# Editing a minibinder against carbon monoxide dehydrogenase subunit G

The target is carbon monoxide dehydrogenase subunit G from Halobacteria.

Target sequence: MVQYNGSMPEVTREFNIGVPVAETWDFFMTPDKMAPCVPGCESVEELEEDIFDAKIGVEVAYTSLTFDAHIEITDKDPSNFAAVEAEASPAGRMPGSATVDGDLEMAEGEDHTTEGEITIEFAIRGRLGSLGESAFKHQCDKLTDEFLANVKEELEGAKVTTE

Starting binder: NLLEKLEKEATLMFLMLLYLFLTYPESYEPDKELDEILAEIFRIQKKIDAGEASEEDIKEYERAFKRFKKRFIEVVKKIKEEEEKNN

The predicted pose of the binder on its target:
Amino acid sequence: MVQYNGSMPEVTREFNIGVPVAETWDFFMTPDKMAPCVPGCESVEELEEDIFDAKIGVEVAYTSLTFDAHIEITDKDPSNFAAVEAEASPAGRMPGSATVDGDLEMAEGEDHTTEGEITIEFAIRGRLGSLGESAFKHQCDKLTDEFLANVKEELEGAKVTTE
Amino acid sequence: NLLEKLEKEATLMFLMLLYLFLTYPESYEPDKELDEILAEIFRIQKKIDAGEASEEDIKEYERAFKRFKKRFIEVVKKIKEEEEKNN
Repeated sequence: MVQYNGSMPEVTREFNIGVPVAETWDFFMTPDKMAPCVPGCESVEELEEDIFDAKIGVEVAYTSLTFDAHIEITDKDPSNFAAVEAEASPAGRMPGSATVDGDLEMAEGEDHTTEGEITIEFAIRGRLGSLGESAFKHQCDKLTDEFLANVKEELEGAKVTTE
Repeated sequence: NLLEKLEKEATLMFLMLLYLFLTYPESYEPDKELDEILAEIFRIQKKIDAGEASEEDIKEYERAFKRFKKRFIEVVKKIKEEEEKNN
């Protein structure tokens, strides 16, 4: 039996990226470019339009911690908004799973920049100690900040072209 | 550079905690030693986030994280052994 462990953490972040919104959108919609920005992502496979499987993991000493994730873009309006639902579980293991619901909104900003807001809700079906719940919420905040920083770095770095 | 290392450790911490949360059986009591180390890490993390961490705080963070990883592996091994016995 799977149980929620307290309230679901939610992270909301505003961001600005120094490239036009259409470029930012294309980046978000390109799995090969997005996967390196997602911490721990080892691979992504597009099964069909807007549907992906990913493997996320790390190695700790001689132990491999691997999760299988299934991701769907459930709604989108190019350059304006997208909604994403994802579910992940430990590879070859049940009983618990984690779900992520993401909402992205964007618009063209000043000087052909991107202004956006992302909201991510995490839900874990499993058991946590009280300290573990607090640490997890904190890490959700940190993970979201790292993701956005990676995206910003990649997009703004790509803006320096050889042409 | 130290900041980049701490960011990678935060990602690793997230994944380790997620793994524990999803694999603990309902009857399993949280490991007390892991909880104590985690409390130390979290306390220092708050200083780092506030821009108030000293060089010694950073070193203590690194040592605590190393201890956390070691204990984490021991706990995961224990959980896997318990599952094999129950099947």

All structures and binding outcomes here are computed predictions, not measurements.

Trial 1. The binder's first edits are F to A at position 21 and L to P at position 22. F21 touches target I124, R127, L128 and F136, while L22 meets target F67, P90 and G96 through A98. Computed binding holds about level, and the starting design remains the incumbent. A21 still reaches target I124 and L128, and P22 keeps target P90 and S97. New contacts elsewhere, including a hydrogen bond from binder T23 to target R93, may offset the lost packing.

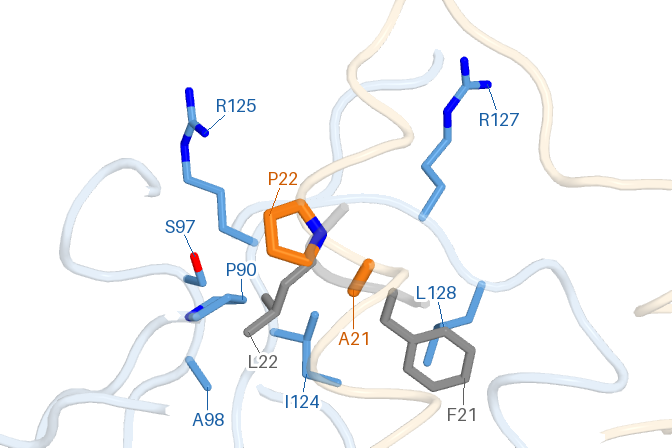
F to A at 21 and L to P at 22 near target P90 and I124, with old side chains gray, new ones orange and target residues blue. Only one of the repeated predictions is pictured each time, with dashes for its possible hydrogen bonds; a bond that most other predictions lack is treated as absent in the text.

Trial 2. Helix 2 takes Q to A at position 45 and D to Q at position 49. Q45 rests against target H138, while D49 hydrogen-bonds to that histidine and forms a salt bridge with target K142. Computed binding goes down. The variant has no reliable placement on the target. Losing the charge pair is a plausible cause, though neither edit is tested alone.

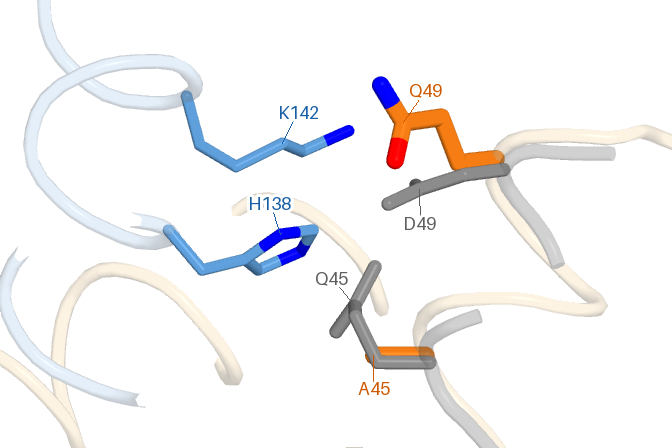
Q to A at 45 and D to Q at 49, overlaid on the incumbent's pose beside target H138 and K142.

Trial 3. The edit is L to F at position 15, where the leucine in helix 1 touches target I56 and V58. Computed binding goes up sharply, making this the incumbent. F15 keeps both contacts and adds target F67. The larger aromatic side chain probably fills the space over these hydrophobic strand residues more completely.

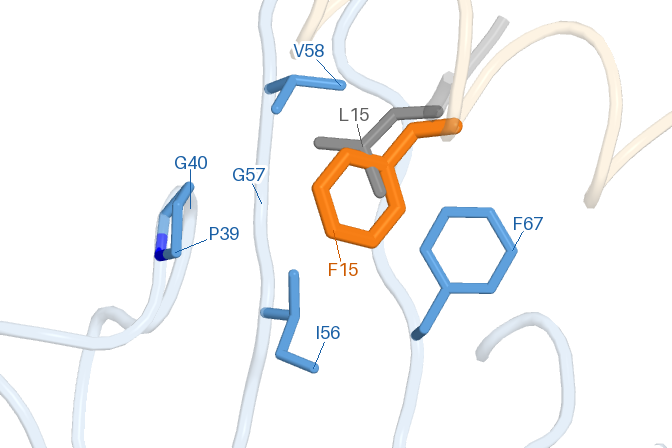
L to F at 15, with target I56, V58 and F67.

Trial 4. This trial combines E to K at position 7, L to E at position 12 and S to T at position 54. E7 lies near target E146, L12 touches target V58 and V60, and loop residue S54 has no lasting target contact. Computed binding goes up, and all three edits carry forward. K7 packs against target E146, E12 retains both valine contacts, and T54 stays uninvolved. Relief of repulsion between two glutamates is a likely explanation, but the edits' effects cannot be separated.

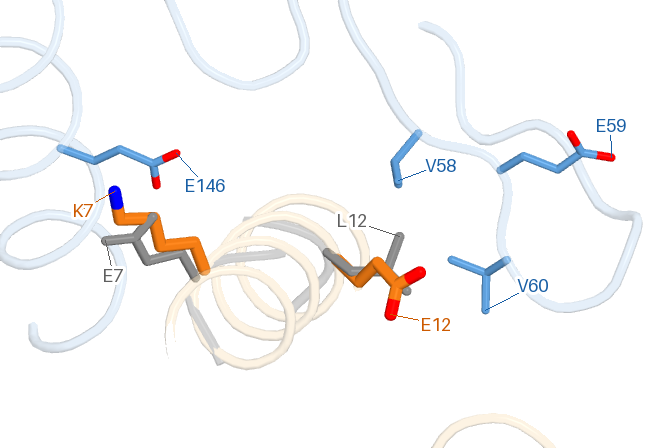
E to K at 7 and L to E at 12, with target V58, V60 and E146.

Trial 5. Next come F to T at position 15 and L to Q at position 20. F15 sits against target G40, I56, G57, V58 and F67, whereas L20 only grazes target L128. Computed binding drops steeply. No dependable complex emerges. Small, polar threonine probably covers the ring's hydrophobic site poorly, although glutamine may contribute.

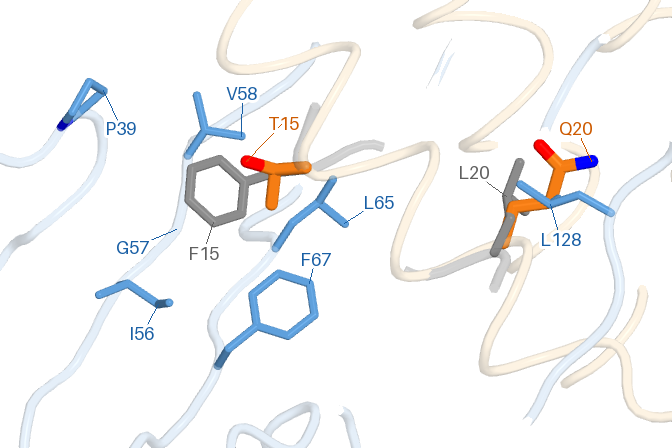
F to T at 15 and L to Q at 20, overlaid on the incumbent's pose near target V58, F67 and L128.

Trial 6. In helix 3, K to M at position 69 replaces a lysine lying against target V60. Computed binding falls. M69 still touches that valine, while binder L22, L38 and E83 lose contacts. Methionine would seem to suit a nonpolar neighbor, so the local contact does not explain the result.

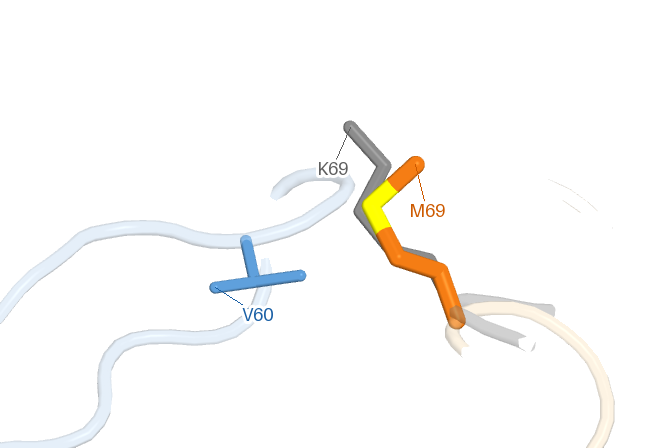
K to M at 69, beside target V60.

Trial 7. The edits are M to I at position 13 and F to L at position 15. M13 touches target Q139, and F15 covers the patch around target V58. The pair sends computed binding down. I13 keeps its partner, and L15 reaches the strand residues, including target F67, but misses target G40. This fits the earlier preference for a ring at 15, though beta-branched isoleucine may also suit the helix less well.

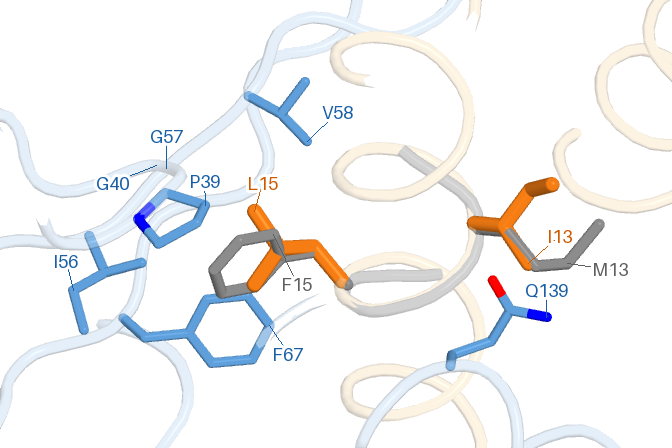
M to I at 13 and F to L at 15, with target G40, V58, F67 and Q139.

Trial 8. I to R at position 73 changes a helix 3 residue now touching target T63. Computed binding goes down. R73 meets target A61 and Y62 instead, and binder T11, E12 and Y19 lose contacts. The long, charged side chain may nudge helix 1 out of its best fit.

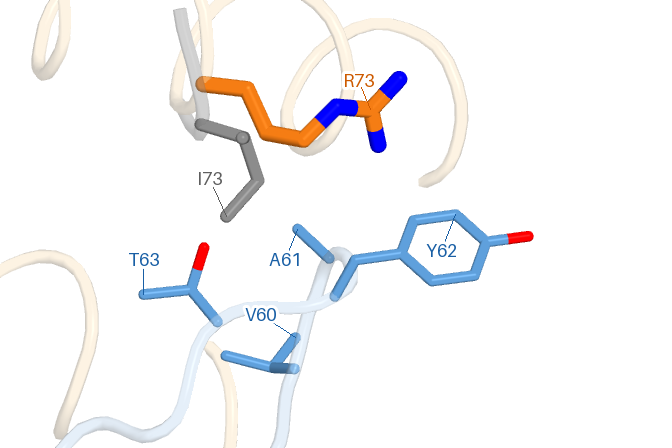
I to R at 73, with target A61, Y62 and T63.

Trial 9. Helix 1 receives A to V at position 10 and M to F at position 16. A10 brushes target Q139 and L143, and M16 lies on target V60 and L65. There is a large fall in computed binding. The binder shifts, with F16 keeping the same partners, V10 finding no stable one, and K7 leaving target E146. Extra bulk at either position may prevent the helix from seating as before.

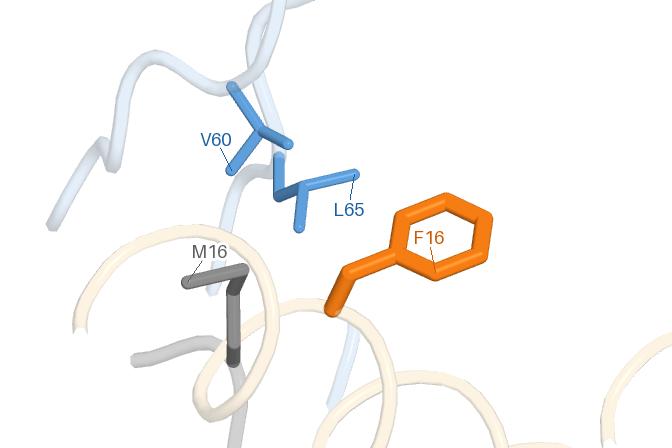
M to F at 16, with target V60 and L65.

Trial 10. The edits are L to E at position 22, K to R at position 80 and E to K at position 83. L22 nestles among target F67, P90 and G96 through A98. K80 and E83 both touch target M94, and E83 also meets target P95. Computed binding goes far down. The binder's placement becomes uncertain. Burying glutamate in a largely nonpolar site is the likeliest cost, though the other edits could matter.

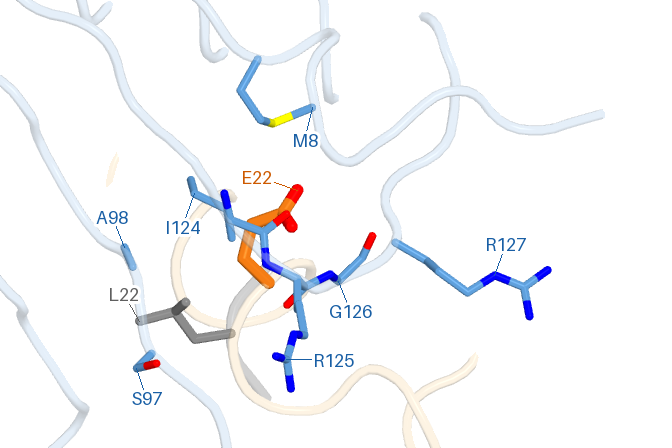
L to E at 22, overlaid on the incumbent's pose near target S97, A98 and I124.

Trial 11. This trial joins F to L at position 15, L to Y at position 18 and P to K at position 30. F15 occupies its strand patch, L18 touches target F67 and F136, and loop residue P30 skims target L128 and G129. Computed binding declines sharply. No convincing arrangement is predicted. Leucine at 15 is already less favored, and tyrosine may add crowding and a buried hydroxyl, but each edit's share is unknown.

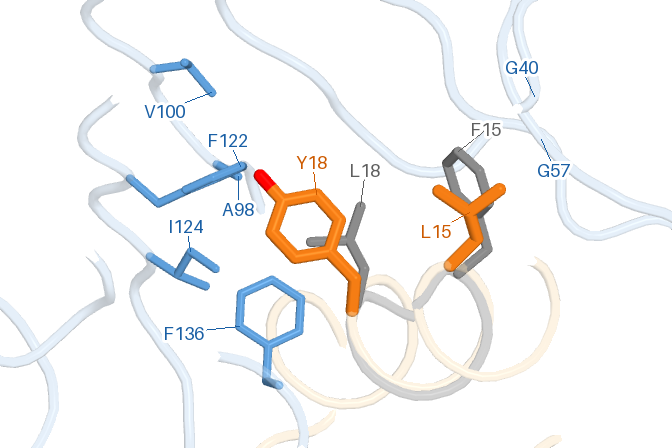
F to L at 15 and L to Y at 18, overlaid on the incumbent's pose near target G57, F122 and F136.

Trial 12. L to K at position 18 alters only the leucine that contacts target F67 and F136. Computed binding goes down by a wide margin. The variant cannot be placed with confidence, probably because lysine brings an unpaired charge into a hydrophobic site.

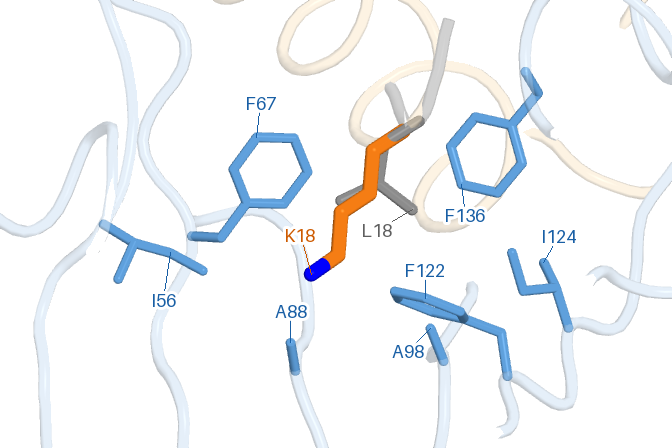
L to K at 18, overlaid on the incumbent's pose with target F67 and F136.

Trial 13. The edits are L to I at position 20 and E to L at position 83. L20 lightly contacts target L128, and E83 lies against target M94 and P95. Computed binding rises, and this variant becomes the incumbent. I20 remains marginal, L83 keeps both loop partners, and binder Y19 gains target M94. Leucine plausibly suits methionine and proline better than glutamate does, although the edit at 20 may share the credit.

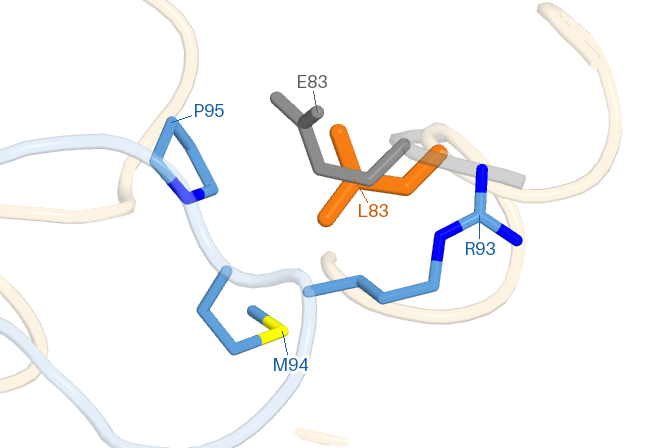
E to L at 83, with target M94 and P95.

Trial 14. F to L at position 14 comes with Q to R at position 45. F14 is surrounded by target F122, F136, Q139, C140 and L143, and Q45 touches target H138. Computed binding drops a long way. L14 no longer reaches target F122 or C140, and R45 sits near positively charged target K142. An underfilled pocket and charge repulsion may both contribute.

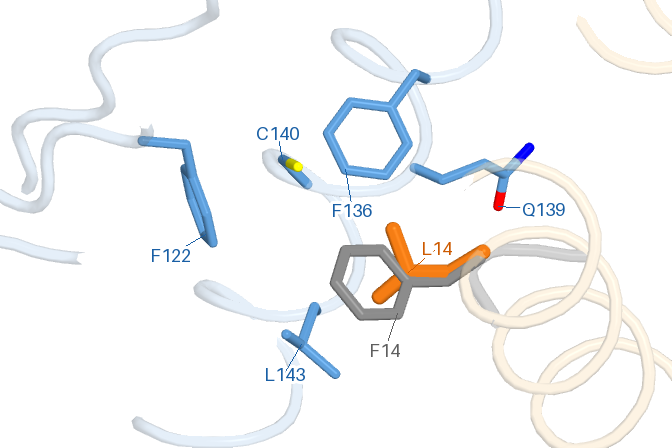
F to L at 14, with target F122, F136, C140 and L143.

Trial 15. L to W at position 83 enlarges the side chain resting on target M94 and P95. Computed binding is essentially unchanged, so the incumbent keeps leucine. W83 has the same partners, while binder Y19 loses target M94. Leucine seems to supply as much nonpolar surface as this loop can use.

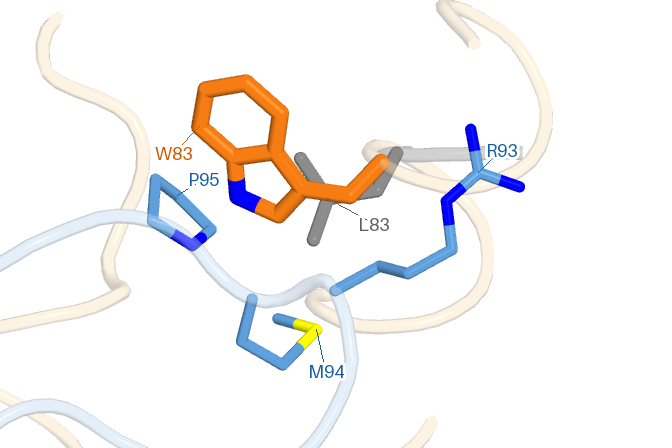
L to W at 83, with target M94 and P95.

Trial 16. The edits are A to L at position 10, F to Y at position 14 and L to Y at position 38. A10 now touches target K142, F14 fills the pocket by target F122 and C140, and L38 meets target A135. Together they take computed binding steeply down. The prediction settles on no trustworthy complex. All three add bulk, so crowding is plausible, as is a penalty for burying the hydroxyl of Y14.

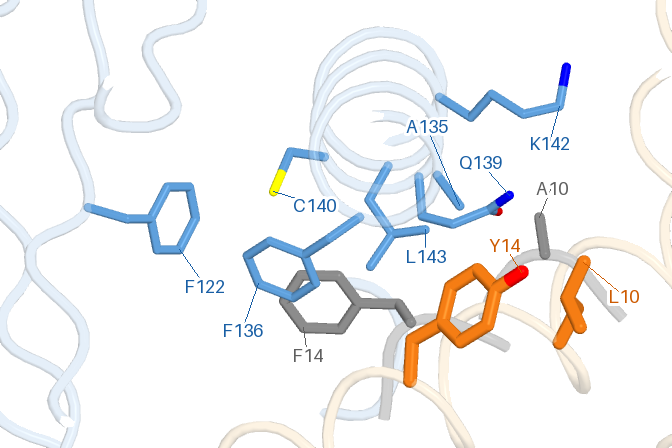
A to L at 10 and F to Y at 14, overlaid on the incumbent's pose near target F122, C140 and K142.

The best design is the one from trial 13, with computed binding far above the start. Its retained edits give it K7, E12, F15, I20, T54 and L83.

Final binder: NLLEKLKKEATEMFFMLLYIFLTYPESYEPDKELDEILAEIFRIQKKIDAGEATEEDIKEYERAFKRFKKRFIEVVKKIKEELEKNN

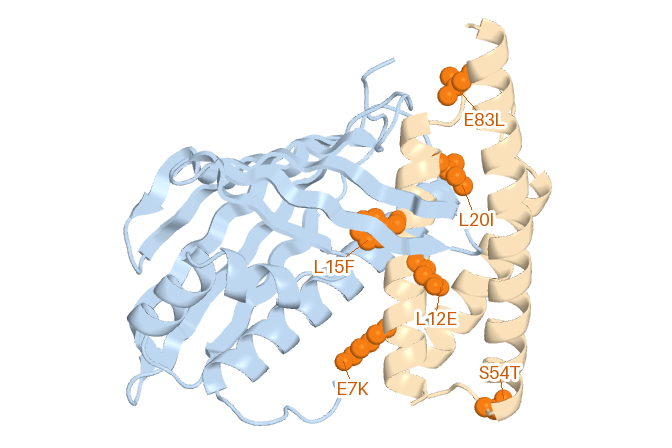
The final complex, with the target pale blue, the binder pale orange and side chains that differ from the start as orange spheres.

The predictions favor a binder whose first helix presents a closely fitted hydrophobic face. The clearest preference is phenylalanine at 15, against target I56, V58 and F67. Position 18 is best left as a nonpolar leucine. Combined edits also suggest keeping F14 in its pocket, M16 on target V60 and L65, a small residue at 10 and an uncharged one at 22.

Around that face, the favored designs complement the target's charges, with binder K7 near target E146 and binder D49 paired with target K142. In helix 3 they retain K69 and I73 and place a nonpolar residue at 83, where leucine is enough. The predictions argue against charged or polar groups in the hydrophobic center, smaller side chains at 14 or 15, added bulk around 10 and 16, and a positive charge beside target K142, although several of these cautions rest on edits made together.